# Tuning a minibinder against a Mucor zinc-binding domain protein

The target was a reverse transcriptase zinc-binding domain-containing protein from the fungus Mucor lusitanicus CBS 277.49, possibly just one domain of it.

Target sequence: MAQRNLKHAASDRCTLCNEIEDAPHLLIKCVHKLDVWDSSFKEFLSYPKSADPQQIYSSIMRFKLNQCYLYHHDLHITIYDFFATIMRTIWRHHYRQFYDLIPFDAIQACRHIRTELLRLSSLRSLSH

The starting binder, 63 residues long: MSRSEFEKKIMKKAKKEMKKASSSSDEEKAMEKLMNEIMEYFGGDDPDEMVELFLKIFKLFNQ

The two are predicted to dock like this:
């Protein structure tokens, strides 16, 4: 099994939506990945509720979320924790398709993001 | 190239590209280039390290 993402997938089309695959597409622009970002924004972030996919993409790519805050005031996480968790989860679920033969599932990815954010919040509240 | 050297190179490039950007489209294209360079360096097996570098860039631009 290829260790890097080099075999056929890295330089070719996305197996989910058939668009050309590069890093921005793999993590954000793919319609299946945007579903994860959109759902997570709606669940956790004070972000425009009717933002379309291009607005979401632009906000991520330009890091222009200065006025956003997490809805859950009791969560002990930062906006940076939020973004990092989503990116890590998308990456892992993307590569699970090839290493573990588990199809990418935006709903499952969102559940894992929620679980991980709660875990991080608990760890942050215990930082002594 | 070592991880430390790559990180210094990419952070310097990020600063330079963002100073040159004159529109929102320029900013997006600059970030797209940086993401592709970072993914090429780390490959598919190091999501934690790759994401850490993305966060450093994110913090740089949200001063």
């Amino acid at each position: 099994m290829a260790q890097r993402n080099l075999k056929h997938a890295a330089s070719d089309r996305c197996t989910l939506c058939n668009e050309i695959e590069d890093a921005p597409h793999l993590l954000i622009k793919c319609v299946h990945k945007l579903d994860v970002w959109d759902s997570s924004f709606k669940e956790f972030l004070s972000y425009p509720k009717s933002a379309d996919p291009q607005q979401i993409y632009s906000s991520i790519m330009r890091f222009k979320l200065n006025q956003c805050y997490l809805y859950h005031h009791d969560l002990h996480i930062t906006i940076y924790d939020f973004f990092a968790t989503i990116m890590r989860t998308i990456w892992r679920h993307h590569y699970r398709q090839f290493y573990d033969l588990i199809p990418f599932d935006a709903i499952q990815a969102c559940r894992h993001i929620r679980t991980e954010l709660l875990r991080l919040s608990s760890l942050r509240s215990l930082s002594h | 190239m070592s991880r430390s050297e790559f990180e210094k190179k990419i952070m310097k490039k990020a600063k330079k590209e963002m100073k040159k950007a004159s529109s929102s489209s320029d900013e997006e294209k600059a970030m797209e280039k940086l993401m592709n360079e970072i993914m090429e360096y780390f490959g598919g097996d190091d999501p934690d390290e790759m994401v850490e570098l993305f966060l450093k860039i994110f913090k740089l631009f949200n001063q």

The site was mostly helical. The target's Leu27, Met61, Phe63, Tyr80, Met87 and Trp91 formed a hydrophobic surface, bordered by positively charged Lys29, Arg62, Arg88 and Arg92. The binder met it with its second and third helices.

All structures and outcomes here came from model predictions, not experiments. A script chose the swaps, all in the binder, and each mutant was built on the running best and compared with it.

## Glutamate 32 to methionine, aspartate 45 to glutamate

Predicted binding with these swaps worsened. The binder's Glu32 had formed a salt bridge with the target's Lys29 and a hydrogen bond with its Tyr57. Methionine kept only nonpolar contact, with the target's Pro24 and Met61. Loop position 45 was marginal before and after, so the lost polar bonds were the likelier cause.

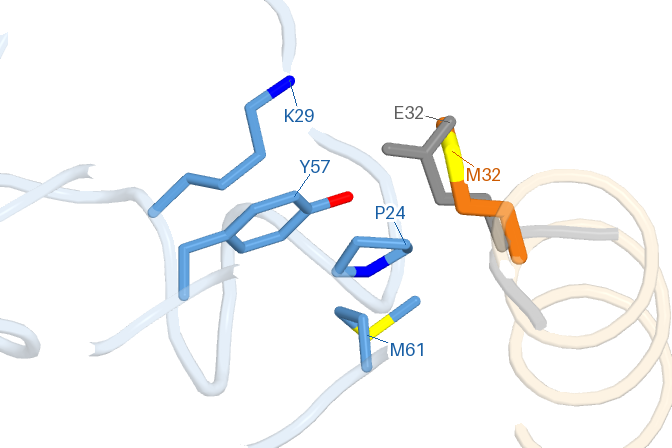
Glutamate 32 to methionine near the target's Pro24, Lys29, Tyr57 and Met61, with the old side chain gray, the new one orange and target residues blue. Each close-up shows one of several predicted models, with close polar atoms joined by dashes; some don't hold up in repeat predictions, and the text doesn't count them.

## Asparagine 36 to glutamate, aspartate 48 to valine, valine 51 to tyrosine, phenylalanine 58 to leucine

When we introduced these swaps, we saw far looser predicted binding. The mutant could not be placed reliably, leaving the cause uncertain. Valine could not replace the salt bridges from the binder's Asp48 to the target's Arg88 and Arg92, and tyrosine may have been too bulky beside the target's Ala84.

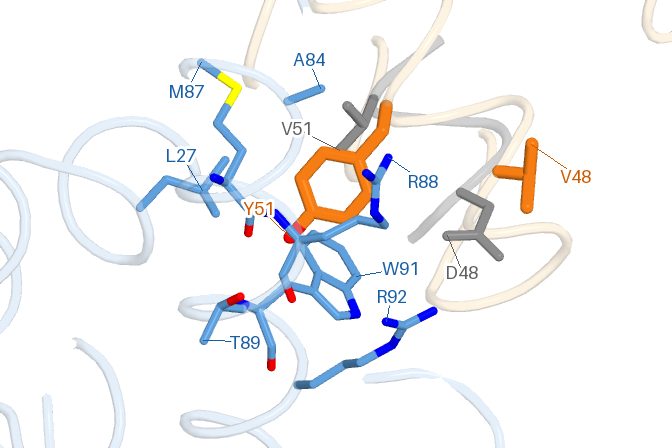
Valine 51 to tyrosine and aspartate 48 to valine, laid onto the earlier pose near the target's Ala84, Arg88 and Arg92.

## Aspartate 45 to threonine, lysine 59 to arginine

This pair rendered the binder neither more nor less potent in the predictions. Threonine only grazed the target, as aspartate had, and arginine kept lysine's place against the target's Tyr80. The salt bridge from the binder's Glu27 to the target's Arg62 disappeared at no evident cost.

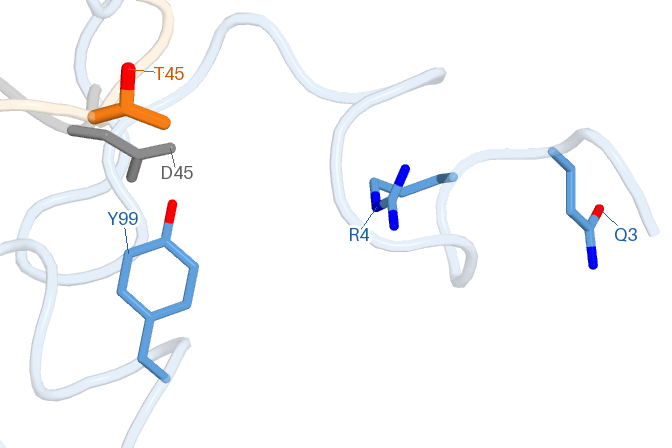
Aspartate 45 to threonine near the target's Gln3, Arg4 and Tyr99.

## Glutamate 27 to proline, glutamate 28 to leucine, glutamate 32 to asparagine, asparagine 36 to arginine

Modelled binding with this set worsened sharply, and no trustworthy pose emerged. The swaps stripped negative charge from a helix facing the target's Lys29 and Arg62, and proline may also have distorted that helix.

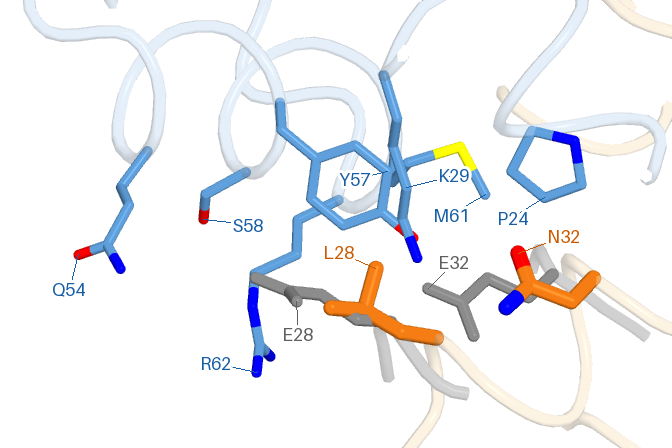
Glutamate 28 to leucine and glutamate 32 to asparagine near the target's Lys29, Tyr57, Ser58 and Arg62.

## Glutamate 27 to leucine, glutamate 32 to arginine, aspartate 48 to phenylalanine, asparagine 62 to phenylalanine

With these swaps introduced, we saw much looser computed binding. The mutant's placement was uncertain, but each replaced acid had been paired with a positive target residue. Arginine at position 32 might even have repelled the target's Lys29.

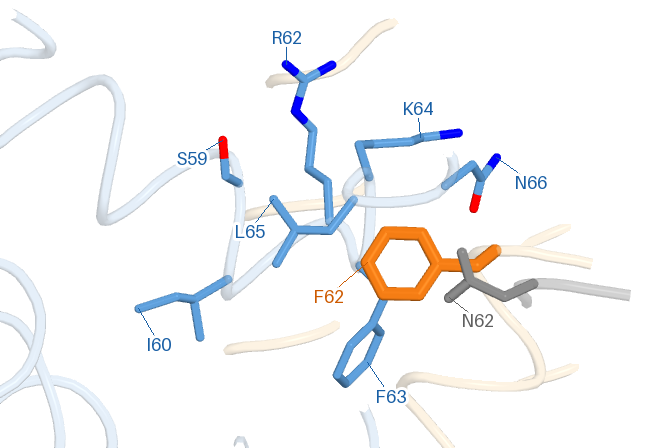
Asparagine 62 to phenylalanine, laid onto the earlier pose near the target's Arg62, Phe63 and Leu65.

## Serine 24 to alanine, leucine 60 to threonine

These swaps made the binder more potent, by prediction, and the mutant became the running best. Alanine rested against the target's Arg62 just as serine had, and position 60 made no lasting contact either way. The contacts did not explain the gain, though alanine's preference for helices may have helped.

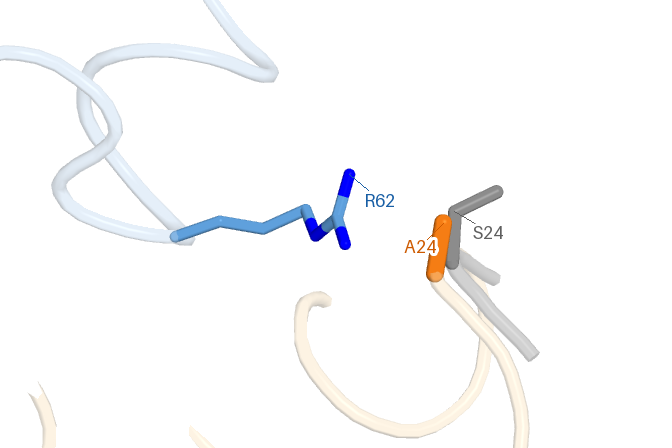
Serine 24 to alanine beside the target's Arg62.

## Phenylalanine 58 to methionine, lysine 59 to methionine

Expected binding with the two methionines held, and the running best stayed. Position 58 kept the target's Phe63 and traded its Phe83 for Met87, while position 59 kept the target's Tyr80 and added Phe63. This patch apparently accepted a flexible hydrophobic chain in place of a ring.

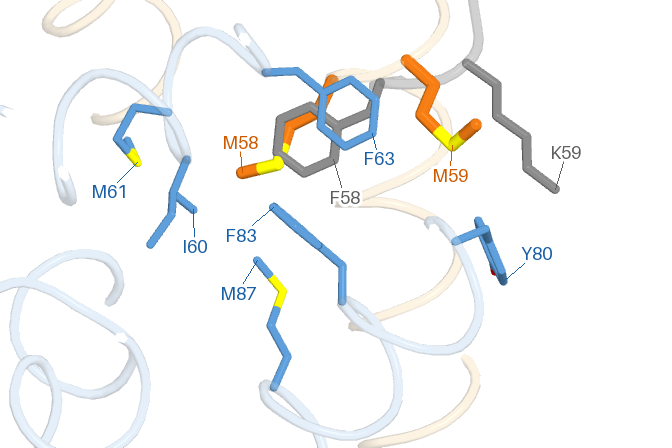
Phenylalanine 58 and lysine 59, each to methionine, near the target's Phe63, Tyr80, Phe83 and Met87.

## Glycine 44 to arginine, valine 51 to isoleucine

Once we introduced this pair, we saw tighter predicted binding, and both swaps were carried forward. Glycine had only skimmed the target's Trp91, Tyr95 and Tyr99. Arginine reached from the loop to lie against them and the target's Asn5, and hydrogen-bonded to Tyr99. Its long chain and flat, charged tip generally suit aromatic rings.

Isoleucine kept valine's contacts with the target's Ala84, Met87 and Arg88, perhaps filling the space better. Neither swap was tested alone.

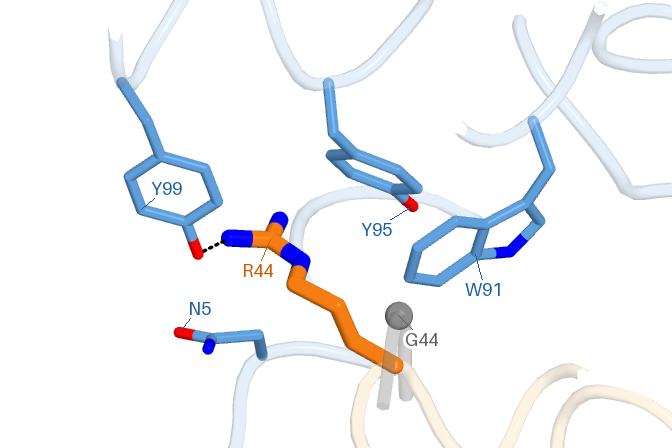
Glycine 44 to arginine among the target's Asn5, Trp91, Tyr95 and Tyr99.

## Alanine 24 to proline, glutamate 27 to asparagine, glutamate 28 to arginine, methionine 35 to glutamine

These swaps left the binder far less potent in the model, without a dependable pose. The binder's Met35 had nestled among the target's Ala23, Pro24, Leu27, Ile28 and Met61, a greasy setting unlikely to suit glutamine. Trading acids for asparagine and arginine near the target's Arg62 may also have hurt.

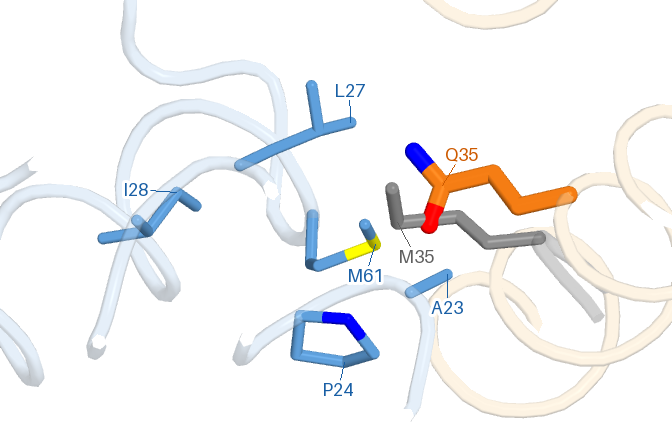
Methionine 35 to glutamine among the target's Ala23, Pro24, Leu27, Ile28 and Met61.

## Proline 47 to leucine, lysine 59 to glutamate

Computed binding with this pair worsened. Leucine kept proline's contact with the target's Trp91 and added Arg88 and Arg92, but glutamate nearly let go of the target's Tyr80. Several binder contacts with the target's Phe63 also vanished. Lysine, arginine and methionine at position 59 may all have offered a longer nonpolar stretch than glutamate could.

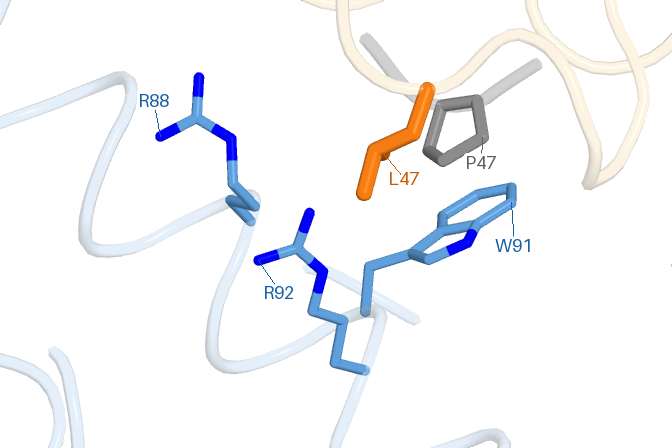
Proline 47 to leucine near the target's Arg88, Trp91 and Arg92.

## Phenylalanine 61 to tyrosine, asparagine 62 to serine

When we introduced these swaps, we saw steady predicted binding and kept the running best. Tyrosine lost phenylalanine's contact with the target's Phe63. Serine still touched Phe63 but gave up asparagine's hydrogen bonds to the backbone of the target's Leu65 and Asn66, suggesting that those bonds contributed little.

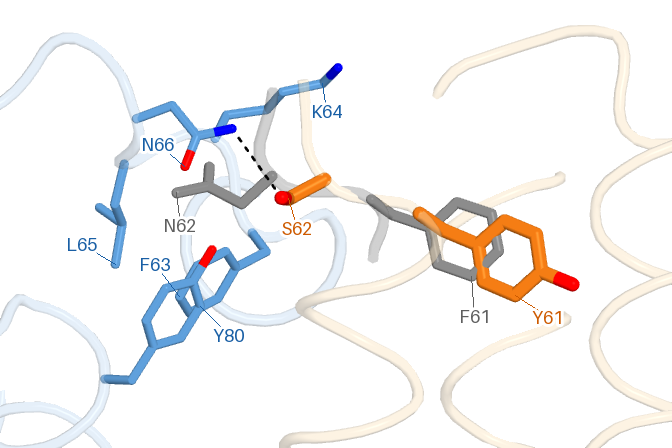
Asparagine 62 to serine and phenylalanine 61 to tyrosine near the target's Phe63, Leu65 and Asn66.

## Glutamate 27 to aspartate, glycine 43 to alanine, proline 47 to lysine, isoleucine 57 to alanine

This set was predicted to render the binder far less potent. Aspartate preserved the salt bridge to the target's Arg62, and lysine still met its Trp91. However, the binder's positions 31, 57 and 58 all lost the target's Phe63. That may have mattered, as may reshaping the loop region by removing glycine and proline.

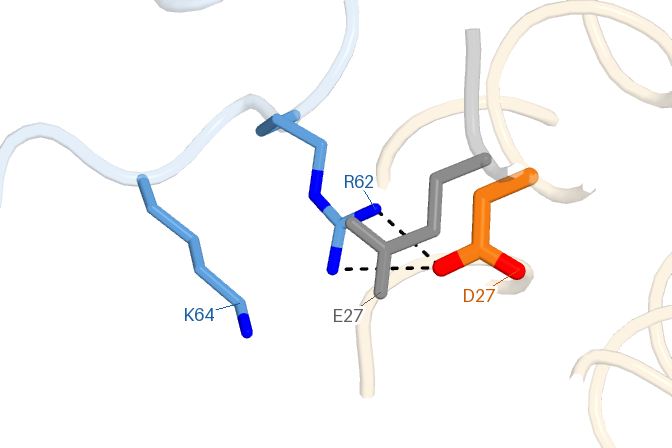
Glutamate 27 to aspartate near the target's Arg62 and Lys64.

## Serine 4 to lysine, glutamate 52 to aspartate, phenylalanine 54 to isoleucine, phenylalanine 58 to isoleucine

Predicted binding with these swaps improved, giving a new running best. Glutamate 52 had made no lasting target contact, whereas the shorter aspartate hydrogen-bonded to the target's Tyr80 and formed a salt bridge with its Arg88.

The binder's Ile54 largely withdrew from the target's Leu27 and Met87, while Ile58 settled against the target's Met61 and Phe63, leaving Leu65, Tyr80 and Phe83. Position 4 stayed off the interface. The new polar bonds were a plausible source of the gain, though no mutant isolated them.

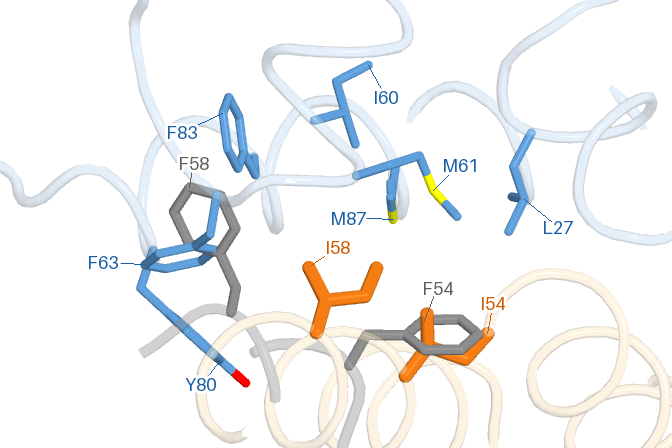
Phenylalanines 58 and 54, each to isoleucine, near the target's Leu27, Met61, Phe63 and Met87.

## Glutamate 27 to glutamine, leucine 55 to phenylalanine, isoleucine 58 to valine, glutamine 63 to leucine

With this set introduced, we saw far looser modelled binding. Glutamine lost the salt bridge to the target's Arg62, valine no longer reached its Met61, and position 63 remained peripheral. Phenylalanine lost leucine's contact with the target's Tyr80, and the binder's Asp52 lost a hydrogen bond there too. The larger ring may have upset the fit.

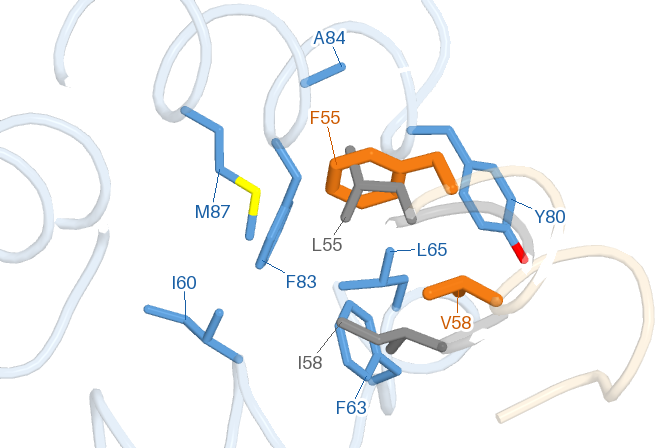
Leucine 55 to phenylalanine and isoleucine 58 to valine near the target's Phe63, Tyr80, Phe83 and Met87.

## Glutamate 28 to glutamine, methionine 50 to tryptophan

The pair made the binder much less potent, as computed. Glutamine kept the target's Tyr57 and added Met61. Tryptophan pressed against the target's Leu27 and Trp91, where methionine had only brushed Trp91. But the pose shifted, and the binder's Asp52 and Leu55 lost interactions with the target's Tyr80. The bulky ring may have levered the helix out of place.

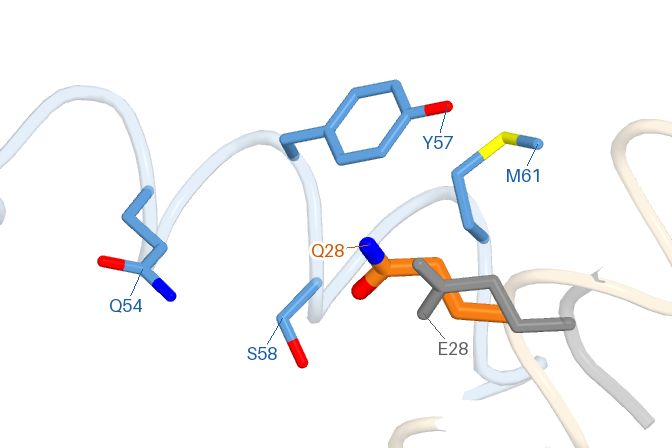
Glutamate 28 to glutamine near the target's Gln54, Tyr57, Ser58 and Met61.

## Glutamate 32 to phenylalanine, arginine 44 to leucine

Expected binding with these swaps worsened. Phenylalanine touched the target's Pro24, Lys29 and Met61 but, like methionine earlier, gave up the bonds to Lys29 and Tyr57. Leucine stayed against the target's Trp91 and Tyr95, without arginine's charge. Either loss could have contributed.

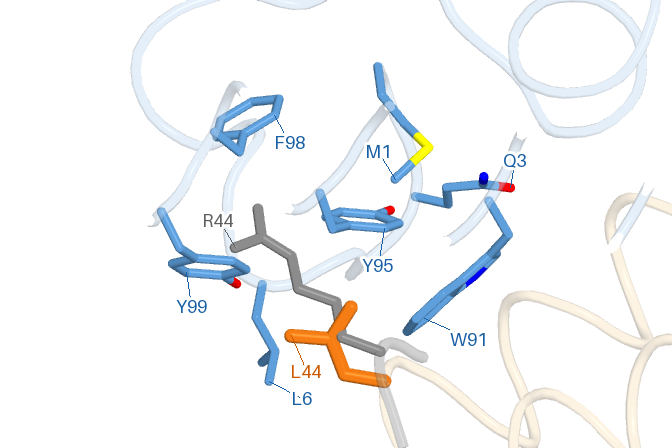
Arginine 44 to leucine near the target's Leu6, Trp91, Tyr95, Phe98 and Tyr99.

## What this target wants from a binder

The overall best carried Lys4, Ala24, Arg44, Ile51, Asp52, Ile54, Ile58 and Thr60. It was predicted to bind far better than the start, with a confidently modelled interface.

Final sequence: MSRKEFEKKIMKKAKKEMKKASSASDEEKAMEKLMNEIMEYFGRDDPDEMIDLILKIIKTFNQ

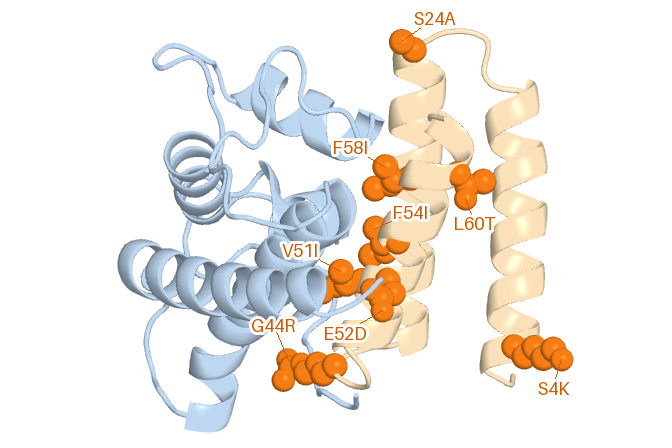
The final complex, with the target pale blue, the binder pale orange and side chains that differ from the start as orange spheres.

The predictions favored a hydrophobic center of moderately sized side chains. The binder's Met31, Met35 and Met39 covered the target around Ala23, Leu27 and Met61, while its Ile51, Leu55 and Ile58 covered Met87, Tyr80 and Phe63.

Around that center, they favored acids facing the target's positive charges: the binder's Glu32 at Lys29, Asp48 at Arg88 and Arg92, Asp52 at Arg88 and, less certainly, Glu27 at Arg62. The best design also laid Arg44 across the target's Trp91, Tyr95 and Phe98. Binder positions 45, 61 and 62 tolerated the small polar or conservative swaps in the mutants whose predicted binding held.

The predictions argued against replacing the binder's Glu32, putting large rings at positions 50, 51 or 55, making position 35 polar or 59 acidic, removing Pro47, and adding proline to the second helix. Because swaps always came in groups, these remain inferences about individual positions.